Side-chain changes in a minibinder modelled against Immunity protein 63

Immunity protein 63, from a Micrococcaceae polymorphic toxin system, posed a problem of mixed chemistry. The site combined a sheet bearing valines, histidines and charged residues with acidic loops and the side of a helix. A binder had to cover the nonpolar patches while accommodating the charges between them. All structures were computed, and each reported effect rested on a model's assessment of the interface, with nothing measured.

Target sequence: MKDDQKVLDYLAQLKEQIEKVIINLPKENSAQVYVRKHHIHLDLQGHRLSVFTLVVGGEAPELVYDGRYIGFRTIPEGLDEVMEFVEETIDDVATFVLSTKPLLAHKRSVFRRAFICIPSNHGPEWKLQQFS

Starting sequence of the 93-residue binder: RRRRLTREERRRRRLRRRIFNRLRFLARRLLRQGRSPEEVIAELFRRFREYQRENPDLNVSLEQVSFEYRKLPDGRYFFYVYSVSADFLALLN

Predicted starting complex, target first:
């Protein structure tokens, strides 16, 4: 199978999984899916915070907050594990944006970038470091 | 489950991640200098071609690279720099 067709087939499956997950989110969550050439962007928001963007489709999924903080993960090996990762990440972000937990920027020293942390019910927290 | 990444595939993945982070910082720098998003995209491709020449084992073609941007509500631009490498696609078979 040509690489272009593999990408198209993969993104179609990933989009389908994302759509299945977001349809079950609470109505207070806003979710918007954007399909790109090589990736899918999923914007997740509630009412109290700016937007979180999950970027999936490549080797290093990203979670971006407000275009200021970015965190990376290593994509799982295997399609089923990727689909589970996506579901778990969506659940973690959607849960956090509806919670009362504050979004706190932390700085370990004057020489390090600030970061925010998003808790997880499924694994280690996301650590998003200031990019801009 | 198909297969796990080899040691060489993981090395190439780390190299790609390093290079694409550098391209992301380049985009930020160019935006701060007042360049348009279109000028930034052109410079990202030019720099990527240099990285390809410097790193013949990068295993990413120009067709596999995505340089895109979104305008944020406050008027800032955020650039997305990604690739889908042959090594990664092999894991999905």
């Amino acid at each position: 199978m040509k690489d272009d067709q593999k990408v198209l087939d993969y993104l179609a499956q990933l989009k389908e999984q994302i759509e299945k997950v977001i349809i079950n989110l609470p109505k207070e969550n806003s979710a918007q899916v954007y399909v790109r050439k090589h990736h899918i962007h999923l914007d997740l928001q509630g009412h109290r915070l700016s937007v979180f963007t999950l970027v999936v489709g490549g080797e290093a999924p990203e979670l971006v907050y407000d275009g200021r903080y970015i965190g990376f993960r290593t994509i799982p090996e295997g399609l089923d594990e990727v689909m589970e990762f996506v579901e778990e990440t969506i659940d973690d972000v959607a849960t956090f944006v509806l919670s009362t937990k504050p979004l706190l920027a932390h700085k370990r020293s004057v020489f390090r970038r600030a970061f925010i942390c998003i808790p997880s019910n499924h694994g280690p927290e996301w650590k998003l470091q200031q990019f801009s | 489950r198909r297969r796990r990444l080899t040691r060489e595939e993981r090395r190439r993945r780390r190299l790609r991640r390093r290079i694409f982070n550098r391209l992301r910082f380049l985009a930020r720098r160019l935006l701060r200098q007042g360049r348009s998003p279109e000028e930034v995209i052109a410079e990202l491709f030019r720099r990527f071609r240099e990285y390809q020449r410097e790193n013949p084992d990068l295993n990413v073609s120009l067709e596999q690279v995505s340089f895109e941007y979104r305008k944020l509500p406050d008027g800032r631009y955020f650039f997305y720099v990604y690739s889908v490498s042959a090594d990664f696609l092999a894991l999905l078979n």

Each mutant was compared with the parent, meaning the best design at that point.

The first mutant combined R24H, Y80M and V84I. Binder R24, in the first helix, had formed a salt bridge with target E62 and touched I70, F72 and F131. Y80, on the second strand, had rested on target H41 and V55, and loop residue V84 on target H38. The complex was predicted to bind less tightly than the parent. M80 kept its partners and I84 also reached target V7 and Y10, but H24 retained only F131. Losing the salt bridge to a shorter, largely neutral side chain was a plausible cause.

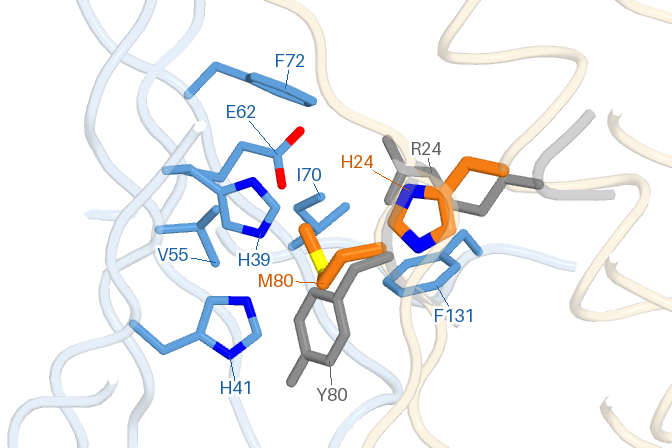
Binder Y80M and R24H near target H41, V55, E62 and F131, with old side chains gray, new ones orange and target residues blue. These views use one predicted model apiece and draw its polar contacts as dashes; the discussion ignores those that don't recur across predictions.

The next changes were R2K, R28S and Y80F. Binder R2 had no stable partner, R28 had touched target F131 and S132, and Y80 lay on target H41 and V55. With these applied, predicted binding strengthened, and the mutant became the parent. S28 kept the hydrogen bond to the F131 backbone, F80 kept both partners, and binder R4 gained salt bridges to target E77 and E81. Removing the tyrosine hydroxyl may have suited the partly nonpolar sheet, although no change was isolated.

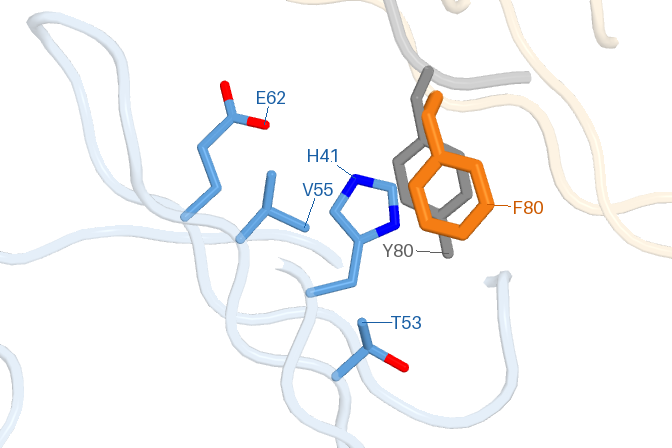
Binder Y80F beside target H41, T53, V55 and E62.

Y82Q and S83A altered the second strand, where Y82 had contacted target H39, V55 and E62, and S83 had grazed target G58. Predicted binding was stronger, and both changes were carried forward. Q82 stayed against H39 and V55 and hydrogen-bonded to the backbone of target A60, while A83 made a backbone-to-backbone hydrogen bond with target E59. The smaller residues probably let the strand settle closer to this target loop.

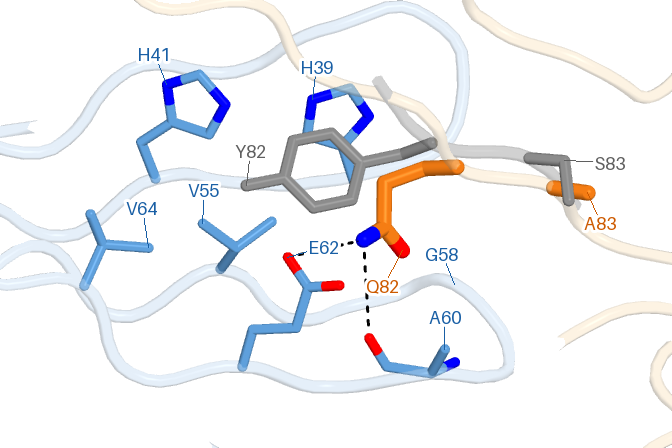
Binder Y82Q and S83A with target H39, V55, G58, A60 and E62.

R13Y was paired with R76K. Binder R13, in the first helix, had touched target I75 and hydrogen-bonded to the P76 backbone. R76, on the second strand, had formed a salt bridge and a backbone hydrogen bond with target D66. The pair produced no clear net change in predicted binding, and the parent was kept. Y13 lay against target E59 and I75, and K76 lost D66. A new salt bridge between binder D74 and target R68 may have compensated.

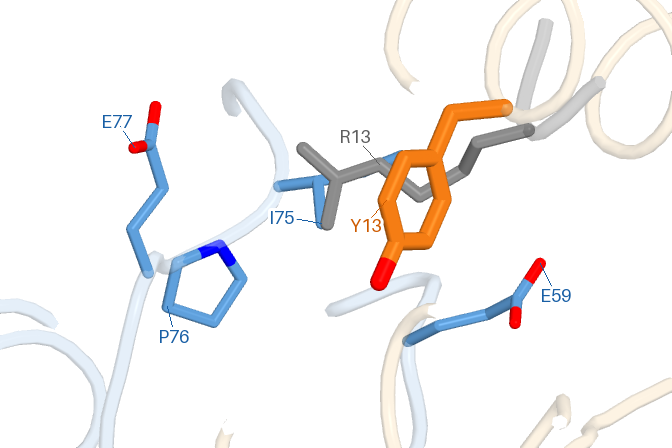
Binder R13Y with target E59, I75, P76 and E77.

L5M and R17M replaced a loop leucine that had touched target E77 and a helical arginine that had touched target A60 and F72. The predicted affinity came out about even, and neither was adopted. M5 preserved the contact and backbone hydrogen bond with E77, while M17 exchanged F72 for target I75. Methionine apparently supplied the nonpolar contact that both old side chains had provided.

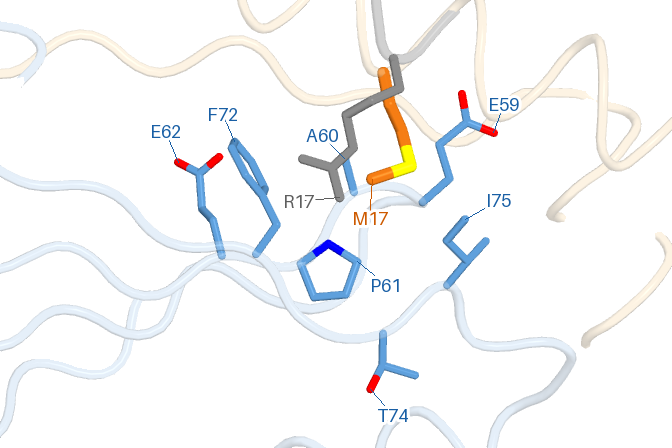
Binder R17M near target A60, F72 and I75.

In the L5D and F80L mutant, the replaced residues had rested on target E77 and on target H41 and V55, respectively. The direction of predicted binding was downward. D5 made no lasting contact, L80 lost V55, and the salt bridge from binder R10 to target E77 disappeared. Aspartate was probably repelled by the acidic loop, and leucine may have covered the sheet less well than a ring.

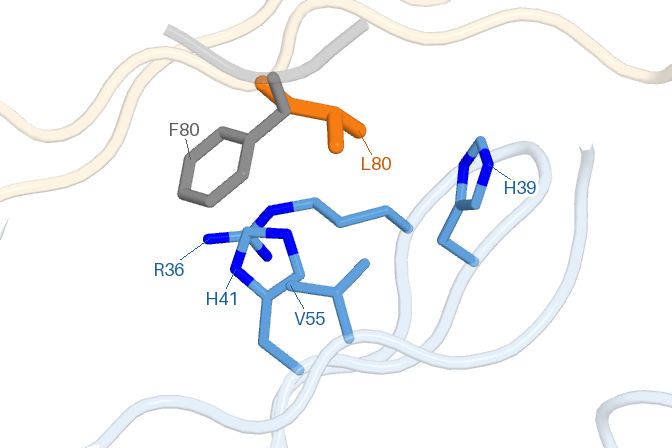
Binder F80L with target R36, H39, H41 and V55.

R1A, A83P and F88S came together. Binder R1 had only brushed target D80, A83 had bonded to the E59 backbone, and F88, in the third helix, had lain against target Y10, G58 and E59. The complex was predicted to bind far less tightly. A1 and S88 had no stable partners, and P83 touched E59 without the hydrogen bond. Proline lacks an amide hydrogen and serine cannot fill the space of a phenyl ring, so either could have been costly.

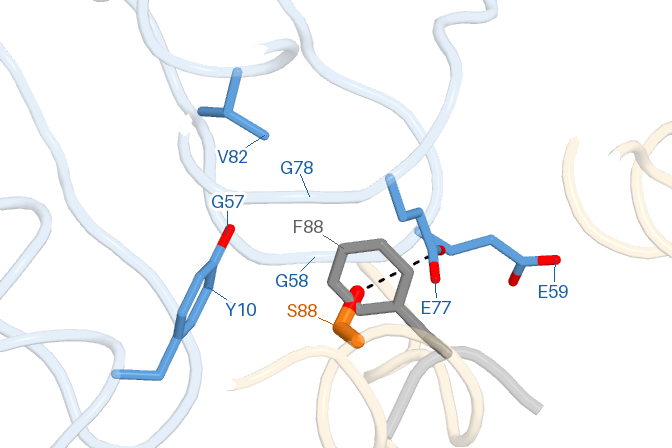
Binder F88S near target Y10, G57, G58 and E59.

R4K and F25M changed a loop arginine that had formed salt bridges with target E77 and E81, and a first-helix ring that had contacted target R113 and F131. Once they were applied, modelled binding weakened. K4 lost the salt bridges, and M25 only skimmed its partners. Keeping the charge or the nonpolar character seemed insufficient, perhaps because arginine's reach and the ring's flat face mattered.

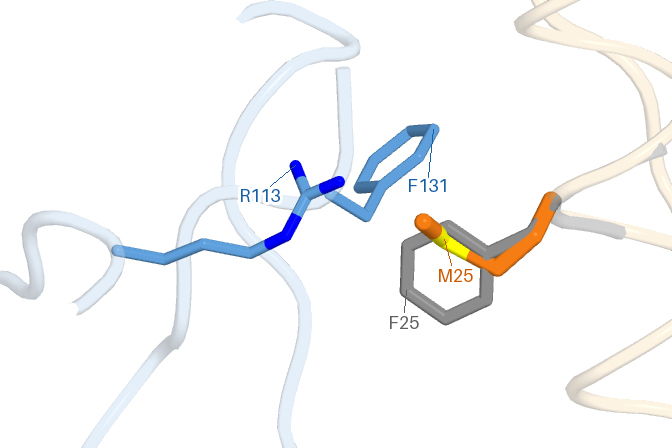
Binder F25M with target R113 and F131.

V65R was combined with L91N. Binder V65, on the first strand, had grazed target H38, and L91, in the third helix, had rested on target E77. Predicted binding was weaker. R65 made only a glancing contact with target K37, and N91 largely withdrew from E77. A positive charge near lysine and the loss of leucine's nonpolar surface were both possible penalties.

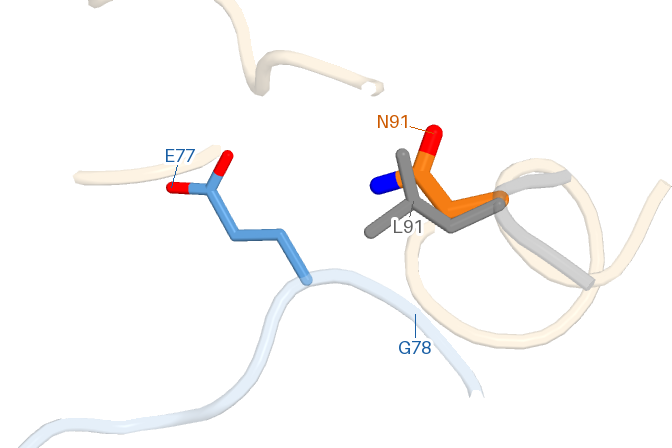
Binder L91N with target E77 and G78.

E68A, A83K and S85F affected three polar interactions: a salt bridge from binder E68 to target R36, and hydrogen bonds to target E59 from the A83 backbone and from S85. Together they produced a large loss in predicted binding. A68 lost R36, K83 kept the backbone bond, and F85 lay against target G58 and E59 without a hydrogen bond. The missing polar pairs and added bulk beside the loop probably both contributed.

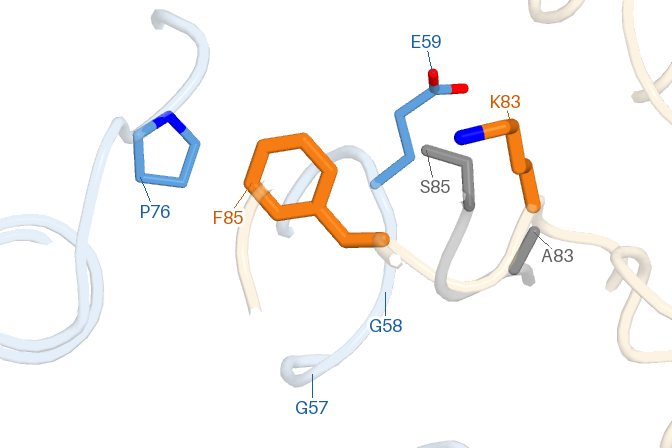
Binder S85F and A83K with target G57, G58, E59 and P76.

The following mutant carried R3G, R10N and F80L. Binder R3 had brushed target E77, R10 had formed a salt bridge with it, and F80 had covered target H41 and V55. Its predicted affinity came out behind the parent's. N10 lost E77, and L80 made only faint contact with the sheet. This again suggested that leucine fitted poorly at position 80, although the lost charge could also have explained the result.

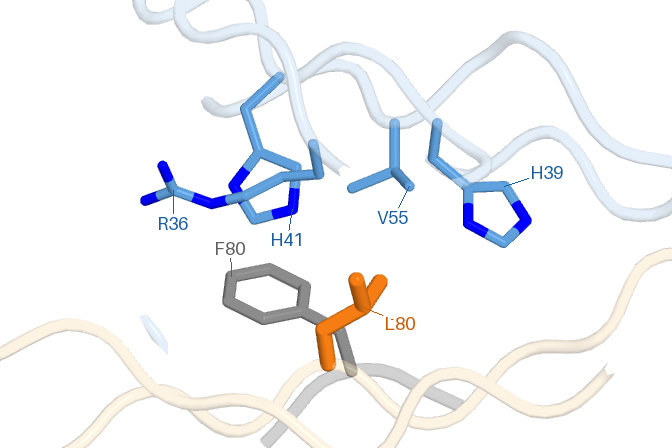
Binder F80L near target H39, H41 and V55.

V65Y was tested with L91N, again at the positions that had grazed target H38 and rested on target E77. Predicted binding moved downward. Y65 remained marginal and N91 still touched E77, so the direct contacts explained little. Binder D74 and D87 came near target D66 and E59, respectively, which may have added repulsion.

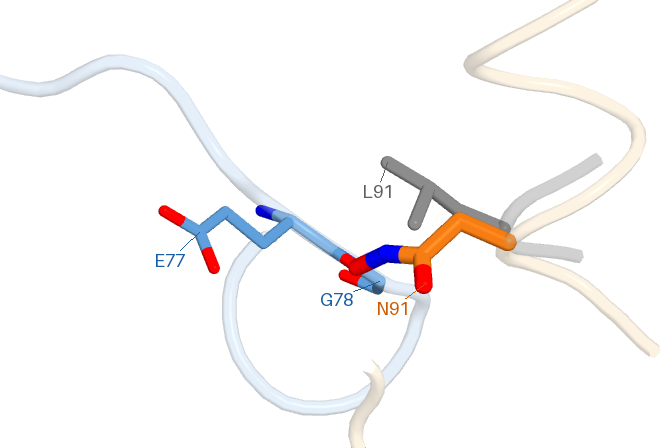
Binder L91N beside target E77 and G78.

A83N and L89N replaced the alanine bonded to the target E59 backbone and a third-helix leucine touching target D3. The complex was predicted to bind much less tightly. N83 kept the backbone bond and added another hydrogen bond to E59, but N89 only brushed target V7, and binder Q64 and S66 lost their hydrogen bonds to target H38. The added bond apparently could not offset poorer contact with the target's helix and H38 loop.

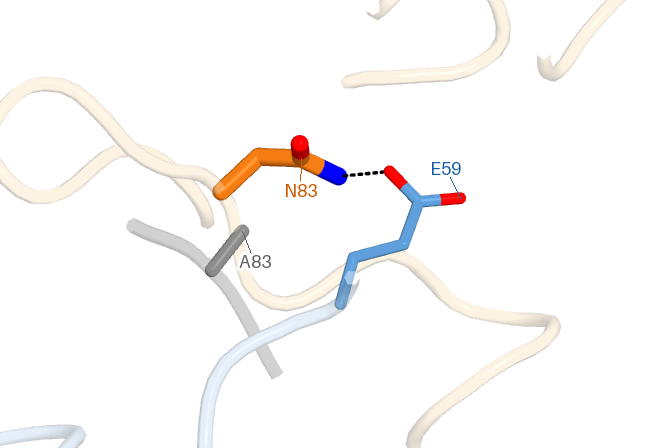
Binder A83N with target E59.

F88E and L91R put charges in the third helix, where F88 had contacted target Y10, G58 and E59, and L91 had touched target E77. With both applied, predicted binding weakened. E88 left the ring's partners and, despite new hydrogen bonds, lay near the like charge of E77. R91 only grazed target G78, and binder R10 lost its salt bridge. Polar contacts seemed a poor substitute for the ring.

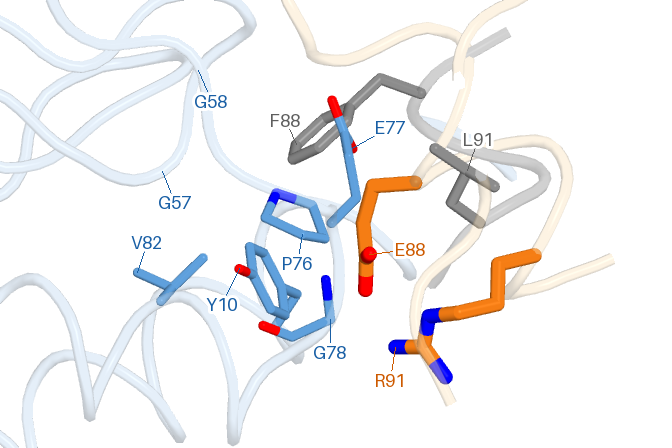
Binder F88E and L91R near target Y10, G58, E77 and G78.

R10D, L89N and L92K replaced the arginine paired with target E77, the leucine on target D3 and the leucine on target Y10 and L79. Predicted binding was weaker. None of the new residues held a stable contact, although binder R13 took over the salt bridge to E77. Reversing a charge near the acidic loop and making the third helix more polar were likely causes.

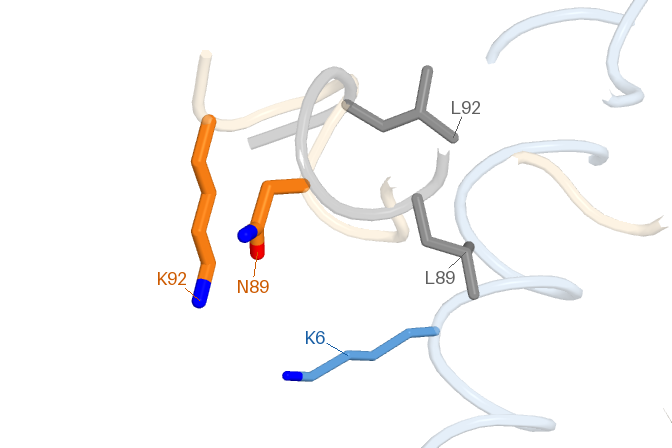
Binder L92K and L89N near target K6, with the old binder superimposed on the new pose.

Q64Y was combined with L89I. Binder Q64, in a loop, had made a backbone hydrogen bond to target H38, and L89 had touched target D3. The pair produced a gain in predicted binding and was adopted. Y64 lay against H38 and hydrogen-bonded to the side chain and backbone of target D4, while I89 contacted both D3 and V7. Both probably improved the fit against the target's N-terminal helix.

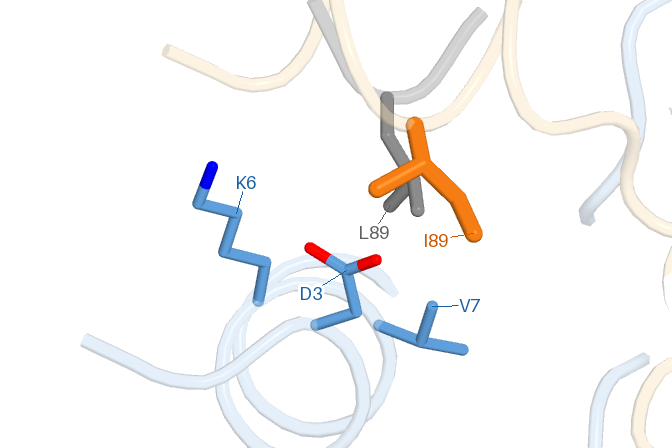
Binder L89I with target D3, K6 and V7.

This last mutant was the best overall and was predicted to bind far better than the start, with a confidently modelled interface. It carried R2K, R28S, Q64Y, Y80F, Y82Q, S83A and L89I.

Final sequence: RKRRLTREERRRRRLRRRIFNRLRFLASRLLRQGRSPEEVIAELFRRFREYQRENPDLNVSLEYVSFEYRKLPDGRYFFFVQAVSADFIALLN

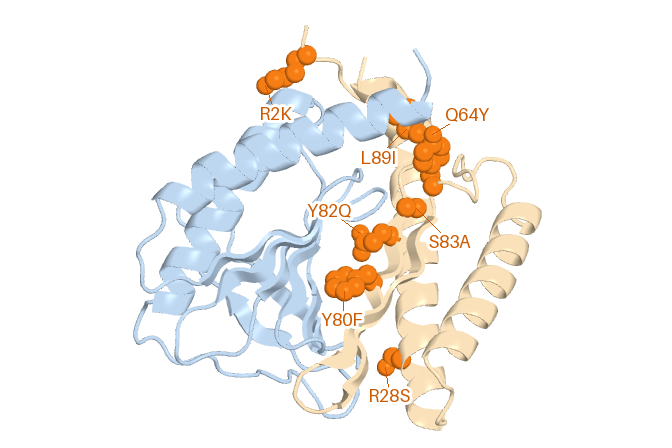
The final complex, with the target pale blue, the binder pale orange and side chains differing from the start as orange spheres.

Because every mutant combined changes, preferences at single positions remained inferences. The predictions favored nonpolar binder residues F88, I89 and L92 against the target surface around V7, Y10 and L79, and aromatic rings at position 80 over target H41 and V55 and at position 25 against target F131. They favored glutamine at 82, alanine at 83 and serine at 85 along the target's E59 loop, and tyrosine at 64 between target H38 and D4. Complementary charges surrounded these contacts, with binder R10, R24 and E68 paired with target E77, E62 and R36. The predictions disfavored acidic residues near target E77, proline or larger side chains at binder position 83, leucine at 80, and polar replacements for the nonpolar residues of the third helix.